# Editing an antibody Fv against a DUF35 domain-containing protein

A phenylalanine sits in a loop between a leucine and two consecutive prolines, forming a conspicuously nonpolar stretch of our target, a DUF35 domain-containing protein from unclassified Candidatus Rokubacteria.

Target sequence, possibly a single domain: MSPEPAAGGHVVDFVPVLFPPENLKGLGRYVSVLVKLDTGCQAFGVFRGDPERLRVGTRMVVAHVDAEPDVPFFDVA

Starting Fv: VH: QVQLQQSGPGLVKPSGTLSLTCAVSGASIDDATYWSWVRQSPGRGLEWIGGIVFGRYTRYSPSLKSRVTMSVDQPKNQFSLHLTSVTAADTAVYYCARATESTYYWGQGTLVTVSS VL: DIQLTQSPSSLSVSVGDRVTITCRASQAIFYHLAWYQQKPGKAPKLLLYAASELQSGVPSRFSGSGSGTDFTLTISSLQPEDFATYYCQHLFLSSFFGGGTKVEIK

Predicted starting complex, target first:
């Protein structure tokens, strides 16, 4: 029932992940982002870039969706 | 070891301003981590007041945002809470807190009483 | 803003009981939920993070489950030191606590 990833959206909120769940511990340091997609829906995803590039309103694009872990990755547009 | 030491007056008059400071040792206040103030009134639960993410993005509880500011004093490695126009409802134990990749640190707590 | 609703607000239980506490978020928060234990006069103590991950030094009788909006803290066999108040918290830019659940003897 998941919508297809939109081309992009804007950061609504983000947090450096301090306590990753077991299935994401292999990513190393990352930022969990909440993105309001252009479709109007919100989606959580992973941003692995420099957290200094993020603020509320930052334009994001879907970079890819990994099969393992199965999460969307966002990058700065 | 990171330590958070709170300071500030324990008694504030109604309509005055509550001001507390959290001094940080063992880490830089500029770390890309999460800094916050939390309070707990007598017989009530924990209430998040506000926080600073990545040392620069400040967010406040919607119920308090018209009366609260938080600030960072980088030279002193401190962050502070200011709450204006206080009433008896603001009487609480106030905590500062810091979260990092593997640990969560709380200040010692400061009871602030709002009374004439 | 994301509201957290804990239930029940209090429990009267006996040593050895299985205790279940729930936390519901007003919108999906993925795994971004922590559980805390607080005893009178003390700062809260982190028990679980990322919904289900046990903090170092916390006994294995504590467990957590859930993702999305509905989260559960379970104490499999309550011990005398577990009488306390428990809080859920989501950690994002706007970090909110649930209203707490007081677990008291009998």
């Amino acid at each position: 029932m998941s919508p297809e990833p939109a081309a992009g959206g804007h950061v609504v909120d983000f947090v450096p992940v301090l306590f990753p769940p077991e299935n994401l511990k292999g990513l190393g340091r990352y930022v969990s982002v909440l993105v309001k997609l252009d479709t109007g829906c919100q989606a959580f995803g992973v941003f692995r870039g420099d957290p200094e590039r993020l603020r509320v309103g930052t334009r994001m694009v879907v970079a890819h969706v990994d099969a393992e872990p199965d999460v969307p990755f966002f990058d700065v547009a | 070891q990171v330590q958070l030491q709170q300071s500030g007056p324990g008694l504030v008059k109604p309509s005055g301003t509550l001001s507390l400071t959290c001094a940080v040792s063992g880490a830089s206040i500029d770390d890309a981590t999460y800094w916050s103030w939390v309070r707990q009134s007598p017989g009530r639960g924990l209430e998040w007041i506000g926080g600073i993410v990545f040392g620069r993005y400040t967010r406040y509880s919607p119920s308090l945002k018209s009366r609260v500011t938080m600030s960072v004093d980088q030279p002193k490695n401190q962050f502070s809470l200011h709450l204006t126009s206080v009433t008896a409802a603001d009487t609480a134990v106030y905590y500062c807190a810091r979260a990092t990749e593997s640990t969560y640190y709380w200040g010692q707590g400061t009871l602030v009483t709002v009374s004439s | 803003d994301i509201q957290l609703t804990q239930s029940p607000s209090s429990l009267s239980v006996s040593v050895g009981d299985r205790v279940t506490i729930t936390c519901r978020a007003s919108q999906a928060i993925f795994y971004h939920l922590a559980w805390y234990q607080q005893k009178p006069g003390k700062a809260p103590k982190l028990l679980l993070y990322a919904a289900s991950e046990l903090q170092s030094g916390v006994p294995s009788r504590f467990s957590g489950s859930g993702s999305g909006t509905d989260f559960t803290l379970t104490i499999s066999s309550l011990q005398p030191e577990d009488f306390a108040t428990y809080y859920c918290q989501h950690l994002f830019l706007s970090s909110f606590f649930g209203g707490g659940t007081k677990v008291e003897i009998k």

All structures and effects on binding here come from structure prediction, so they are presumably sensible guesses rather than measurements. Each step is compared with the reference, the best design so far. Binder residues carry VH or VL and are numbered sequentially along each chain, not by an antibody scheme.

## Step 1: VL Y49G + S94D

The starting Fv has no reliable pose, so its contacts are unknown. Removing a framework ring and adding an acid to CDR-L3 leaves the ranking about the same, and neither edit is kept.

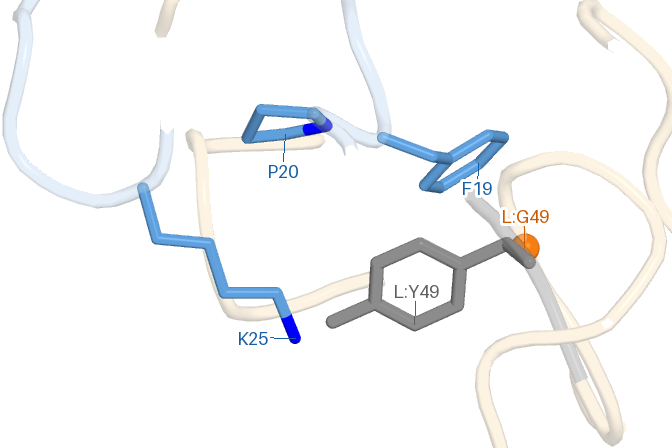
VL Y49G near target F19, P20 and K25, with the old side chain gray, the new orange and the target blue. Each close-up shows one of several predicted models, with close polar atoms joined by dashes; some don't hold up in repeat predictions, and the text doesn't count them.

## Step 2: VH Y57H

A CDR-H2 tyrosine becomes the smaller, more polar histidine. The design ranks level with the reference, still without a settled pose, and is set aside.

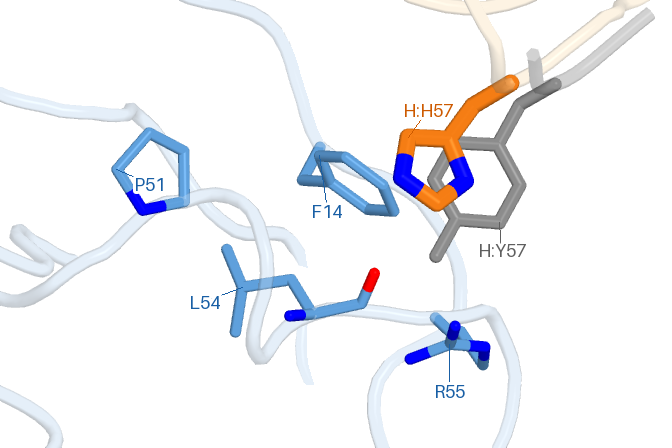
VH Y57H near target F14 and P51.

## Step 3: VL E53K

This edit reverses a charge in CDR-L2. It ranks worse, with no trustworthy contacts to explain why.

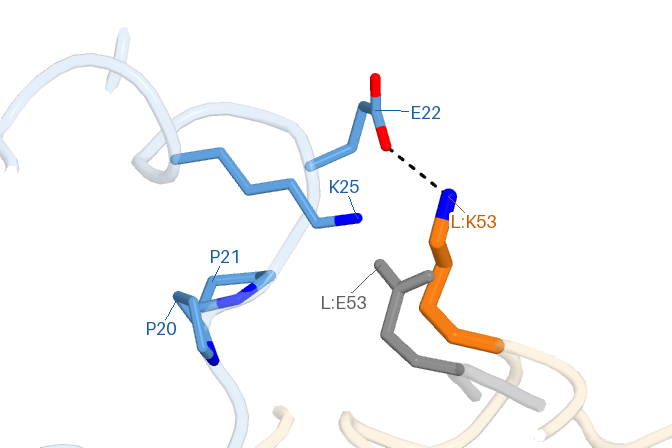
VL E53K near target P21, E22 and K25.

## Step 4: VL Y49F + F92Y

A framework ring loses a hydroxyl while a CDR-L3 ring gains one. The pair is predicted to impair binding, though neither edit can be singled out.

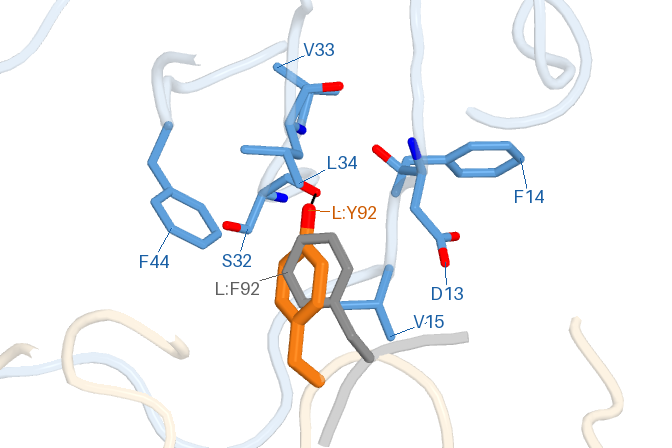
VL F92Y near target V15, L34 and F44.

## Step 5: VL Q27L

Leucine replaces a polar glutamine in CDR-L1. The ranking hardly moves, and the reference stays.

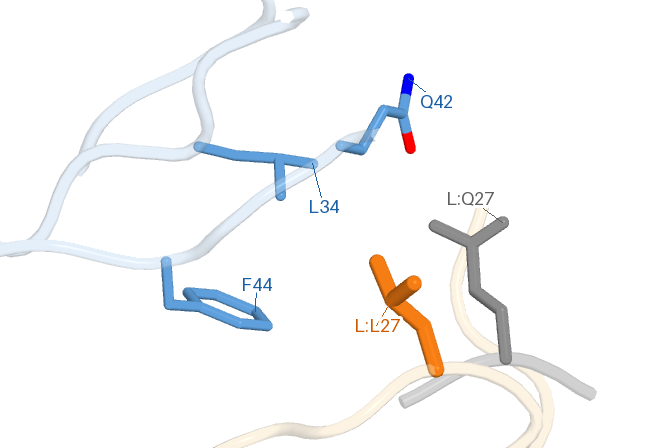
VL Q27L near target L34, Q42 and F44.

## Step 6: VH R56P

Proline removes a positive charge from CDR-H2 and restricts its backbone. Predicted binding is essentially unchanged, so the arginine remains.

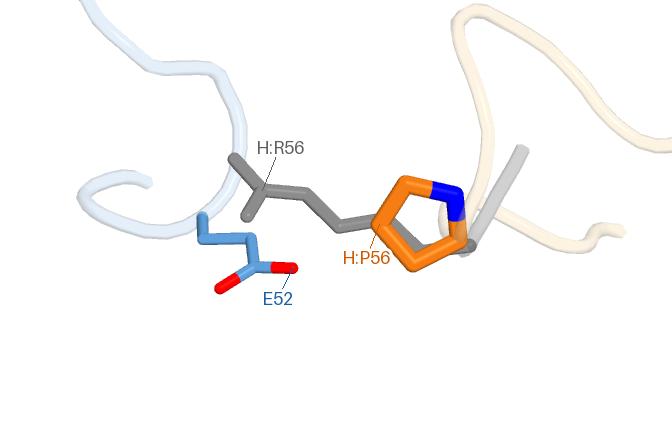
VH R56P near target E52, with the old binder overlaid on the new pose.

## Step 7: VL Y49L

The framework tyrosine becomes a branched aliphatic residue. This ranks worse, and the uncertain pose offers no reason.

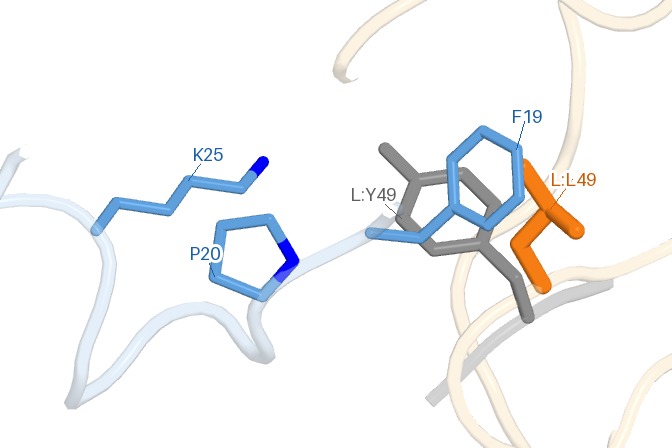
VL Y49L near target F19, P20 and K25.

## Step 8: VL L91T + L93A

The leucines flanking VL F92 in CDR-L3, whose contacts are unknown, both shrink. The design ranks far better and becomes the reference.

A credible pose now appears. VL T91 only grazes target V15 and VL A93 rests against target D13, while VL F92 lies across the target's strands. Since the new side chains touch so little, the gain may come from removing bulk that obstructed docking. Either edit, or both, could be responsible.

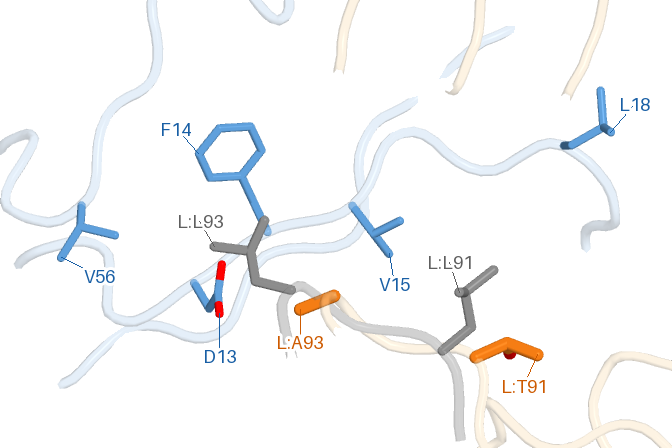
VL L91T + L93A near target D13, F14 and V15.

## Step 9: VH R59K

VH R59 in CDR-H2 forms a salt bridge with target D13 and a hydrogen bond to the backbone of target F14. With lysine there, the modelled interface deteriorates.

The salt bridge survives, but the hydrogen bond disappears and VH Y57 leaves target P16. Arginine's broad guanidinium group can probably serve both partners in a way that lysine's single amine cannot.

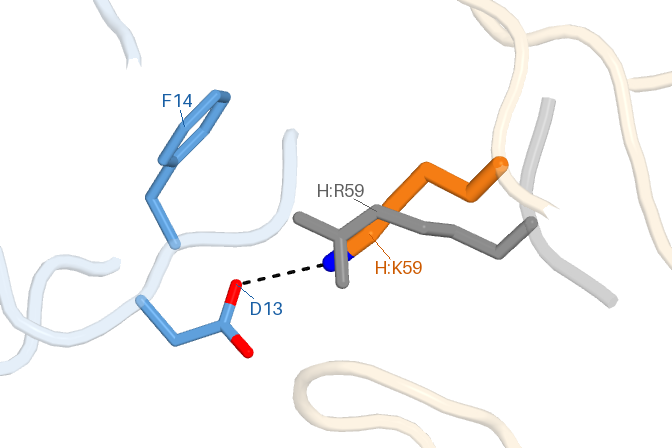
VH R59K near target D13 and F14.

## Step 10: VH D31P

Proline replaces a CDR-H1 aspartate that is linked to target R29 through a backbone hydrogen bond. The edit is predicted to improve binding and is carried forward.

VH P31 makes no lasting target contact, but VH V53 now meets target L18. The benefit seems indirect: a stiffer CDR-H1 may help seat neighboring CDR-H2.

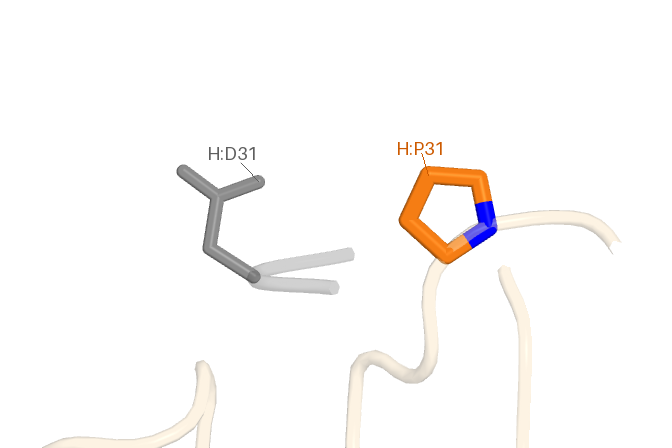
VH D31P, with the old binder overlaid on the new pose and no target residue close enough to draw.

## Step 11: VH E101Q + VL A50I

VH E101 in CDR-H3, which pairs with target R29, loses its charge, and VL A50 in CDR-L2, which touches target P21, grows. The result ranks far worse.

VH Q101 lies against target V17 with no salt bridge, while VL I50 still touches target P21. VH Y34, V53 and F54 all lose target L18, the latter two now meeting target F14. The missing charge, the added bulk or both could drive this rearrangement.

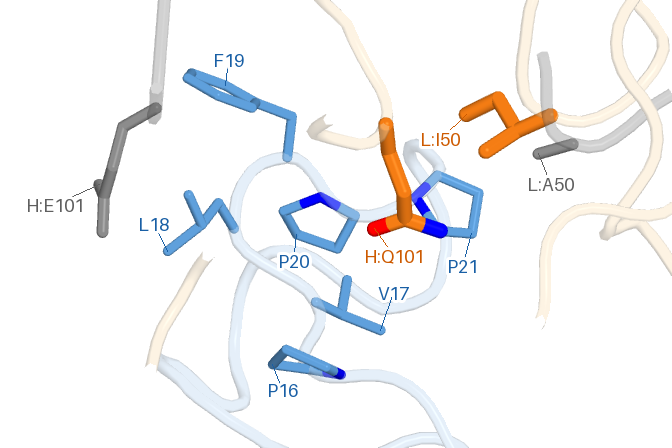
VH E101Q + VL A50I near target V17, L18 and P21, with the old binder overlaid on the new pose.

## Step 12: VH Y104G

This edit removes a CDR-H3 ring that lies against target F19. The modelled interface deteriorates sharply.

Glycine holds no steady contact, and the pose shifts. VH S102 reaches target F19 instead, but VH Y34 and V53 lose target L18. The aromatic pairing probably helps position the surrounding loops too.

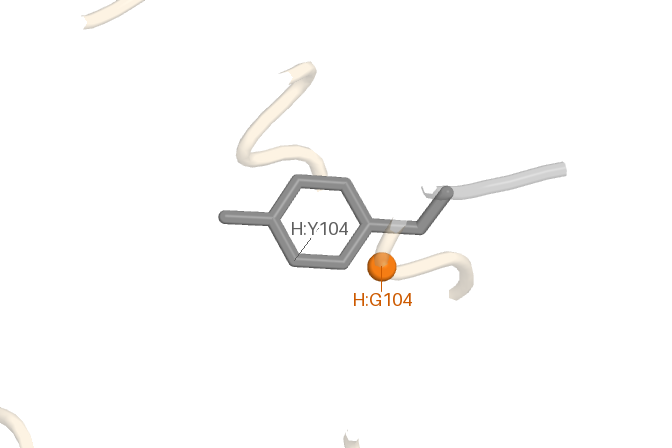
VH Y104G, with the old binder overlaid on the new pose and no target residue within drawing range.

## Step 13: VH F54Y + A99R

VH F54 in CDR-H2, touching target P16, L18 and R29, gains a hydroxyl. VH A99 in CDR-H3, touching target F19, becomes long and charged. The pair ranks about the same and is not kept.

VH R99 retains target F19, but VH Y54 disengages and other packing on target P16 and L18 is lost. Meanwhile, VH R56 forms a salt bridge with target D50, and VH Y57 engages target F14. The gains and losses plausibly cancel.

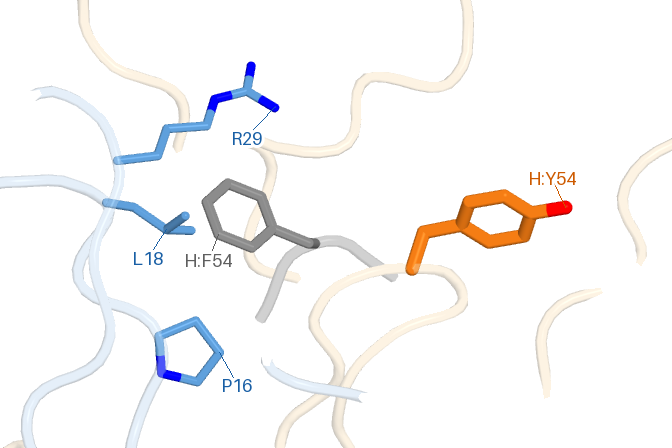
VH F54Y near target P16, L18 and R29.

## Step 14: VL H32S + E53L

VL H32 in CDR-L1 hydrogen-bonds to target S32 and touches target F44. VL E53 lies against target P21 and E22, bonding to the latter's backbone despite their like charges. Substituting serine and leucine is predicted to impair binding severely.

No dependable pose remains. Any relief of charge repulsion is apparently outweighed by lost hydrogen bonds or packing, though the two edits cannot be separated.

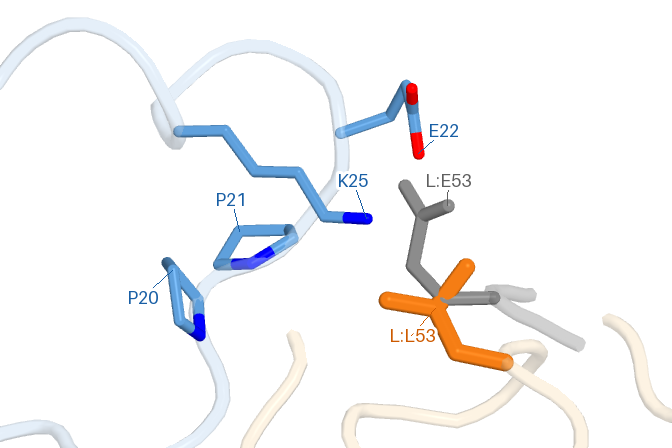
VL E53L near target P21, E22 and K25.

## Step 15: VH R59K

Lysine is now tried with VH P31 present, where the arginine still holds target D13 and the backbone of target F14. The design ranks worse.

VH K59 merely brushes target F14 and makes no salt bridge, although VL Y49 gains contact with target K25. As in step 9, arginine's shape seems to matter beyond its charge.

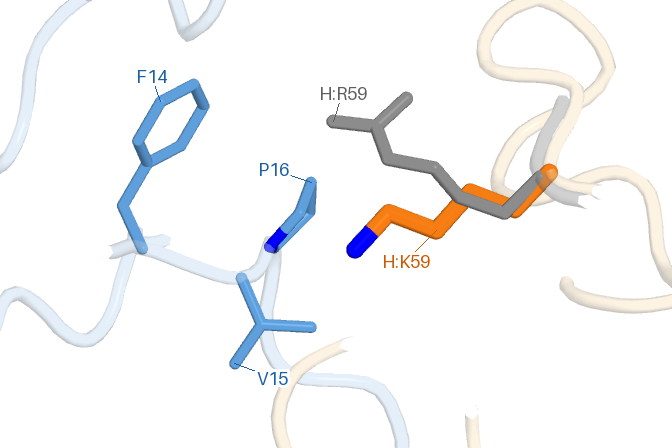
VH R59K near target F14, V15 and P16, with the old binder overlaid on the new pose.

## Step 16: VL F92D

VL F92 contacts target D13, F14, V15, S32, V33, L34 and F44. With aspartate in its place, the design ranks far worse.

The pose becomes unreliable. A small acid is probably costly to bury on this largely nonpolar patch, particularly beside target D13.

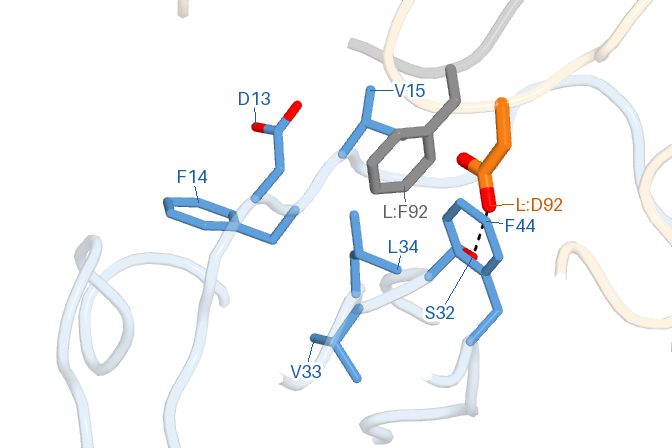
VL F92D near target D13, V15, L34 and F44.

## Step 17: VL F92P

The same ring, spanning the target's strands, gives way to uncharged proline. The modelled interface deteriorates greatly, leaving no convincing pose.

Proline may also distort CDR-L3, but the simplest explanation covering both replacements is that this patch needs a large hydrophobic side chain.

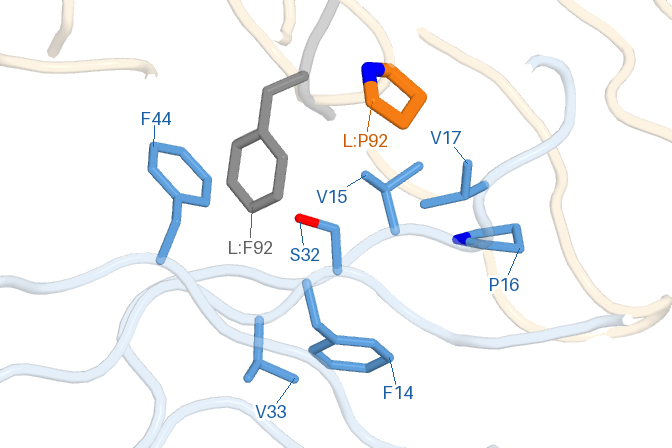
VL F92P near target F14, V15 and F44.

## Step 18: VH V53Y

Tyrosine replaces a CDR-H2 valine that touches target P16 and L18. The modelled interface improves, and the edit is kept.

VH Y53 preserves those contacts and extends to target V15, while VH Y57 trades target P51 for F14. The larger ring likely covers this nonpolar stretch more fully.

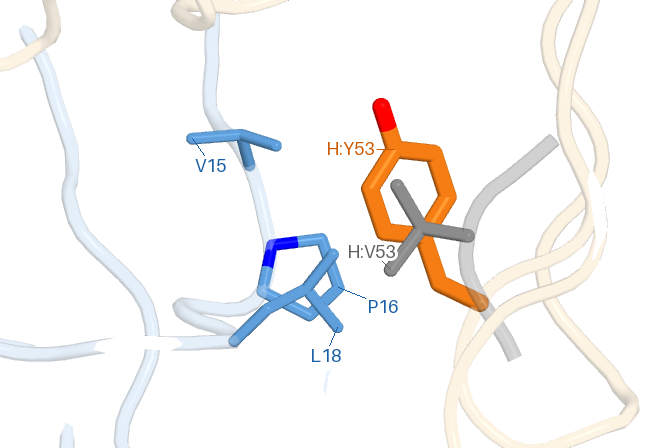
VH V53Y near target V15, P16 and L18.

## The final design: VH D31P + V53Y with VL L91T + L93A

The best design overall is: VH: QVQLQQSGPGLVKPSGTLSLTCAVSGASIDPATYWSWVRQSPGRGLEWIGGIYFGRYTRYSPSLKSRVTMSVDQPKNQFSLHLTSVTAADTAVYYCARATESTYYWGQGTLVTVSS VL: DIQLTQSPSSLSVSVGDRVTITCRASQAIFYHLAWYQQKPGKAPKLLLYAASELQSGVPSRFSGSGSGTDFTLTISSLQPEDFATYYCQHTFASSFFGGGTKVEIK

It ranks far better than the starting Fv, and its interface is predicted with confidence.

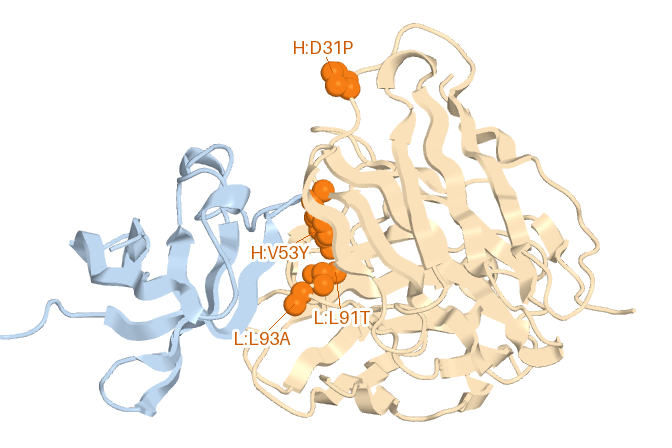
The final complex, with the target pale blue, the binder pale orange and side chains that differ from the start as orange spheres.

## What this target wants from a binder

The predictions favor aromatic side chains over the target's nonpolar surface. VL F92 covers the strands around target V15, L34 and F44, preferably with smaller neighbors, as in the VL T91 and A93 pair. VH Y34, Y53 and F54 gather around target L18, and VH Y104 and VL Y49 meet target F19. Proline at VH 31 appears to help without touching the target.

The favored polar partners are specific: arginine at VH 59 for target D13, and probably glutamate at VH 101 for target R29. The hydrogen bonds from VL H32 and E53 also look worth preserving, although, like VH E101, these residues were changed in the docked design only within paired edits.

The predictions argue against stripping the rings from VL 92 or VH 104, keeping both leucines beside VL F92, or treating lysine as a substitute for arginine at VH 59.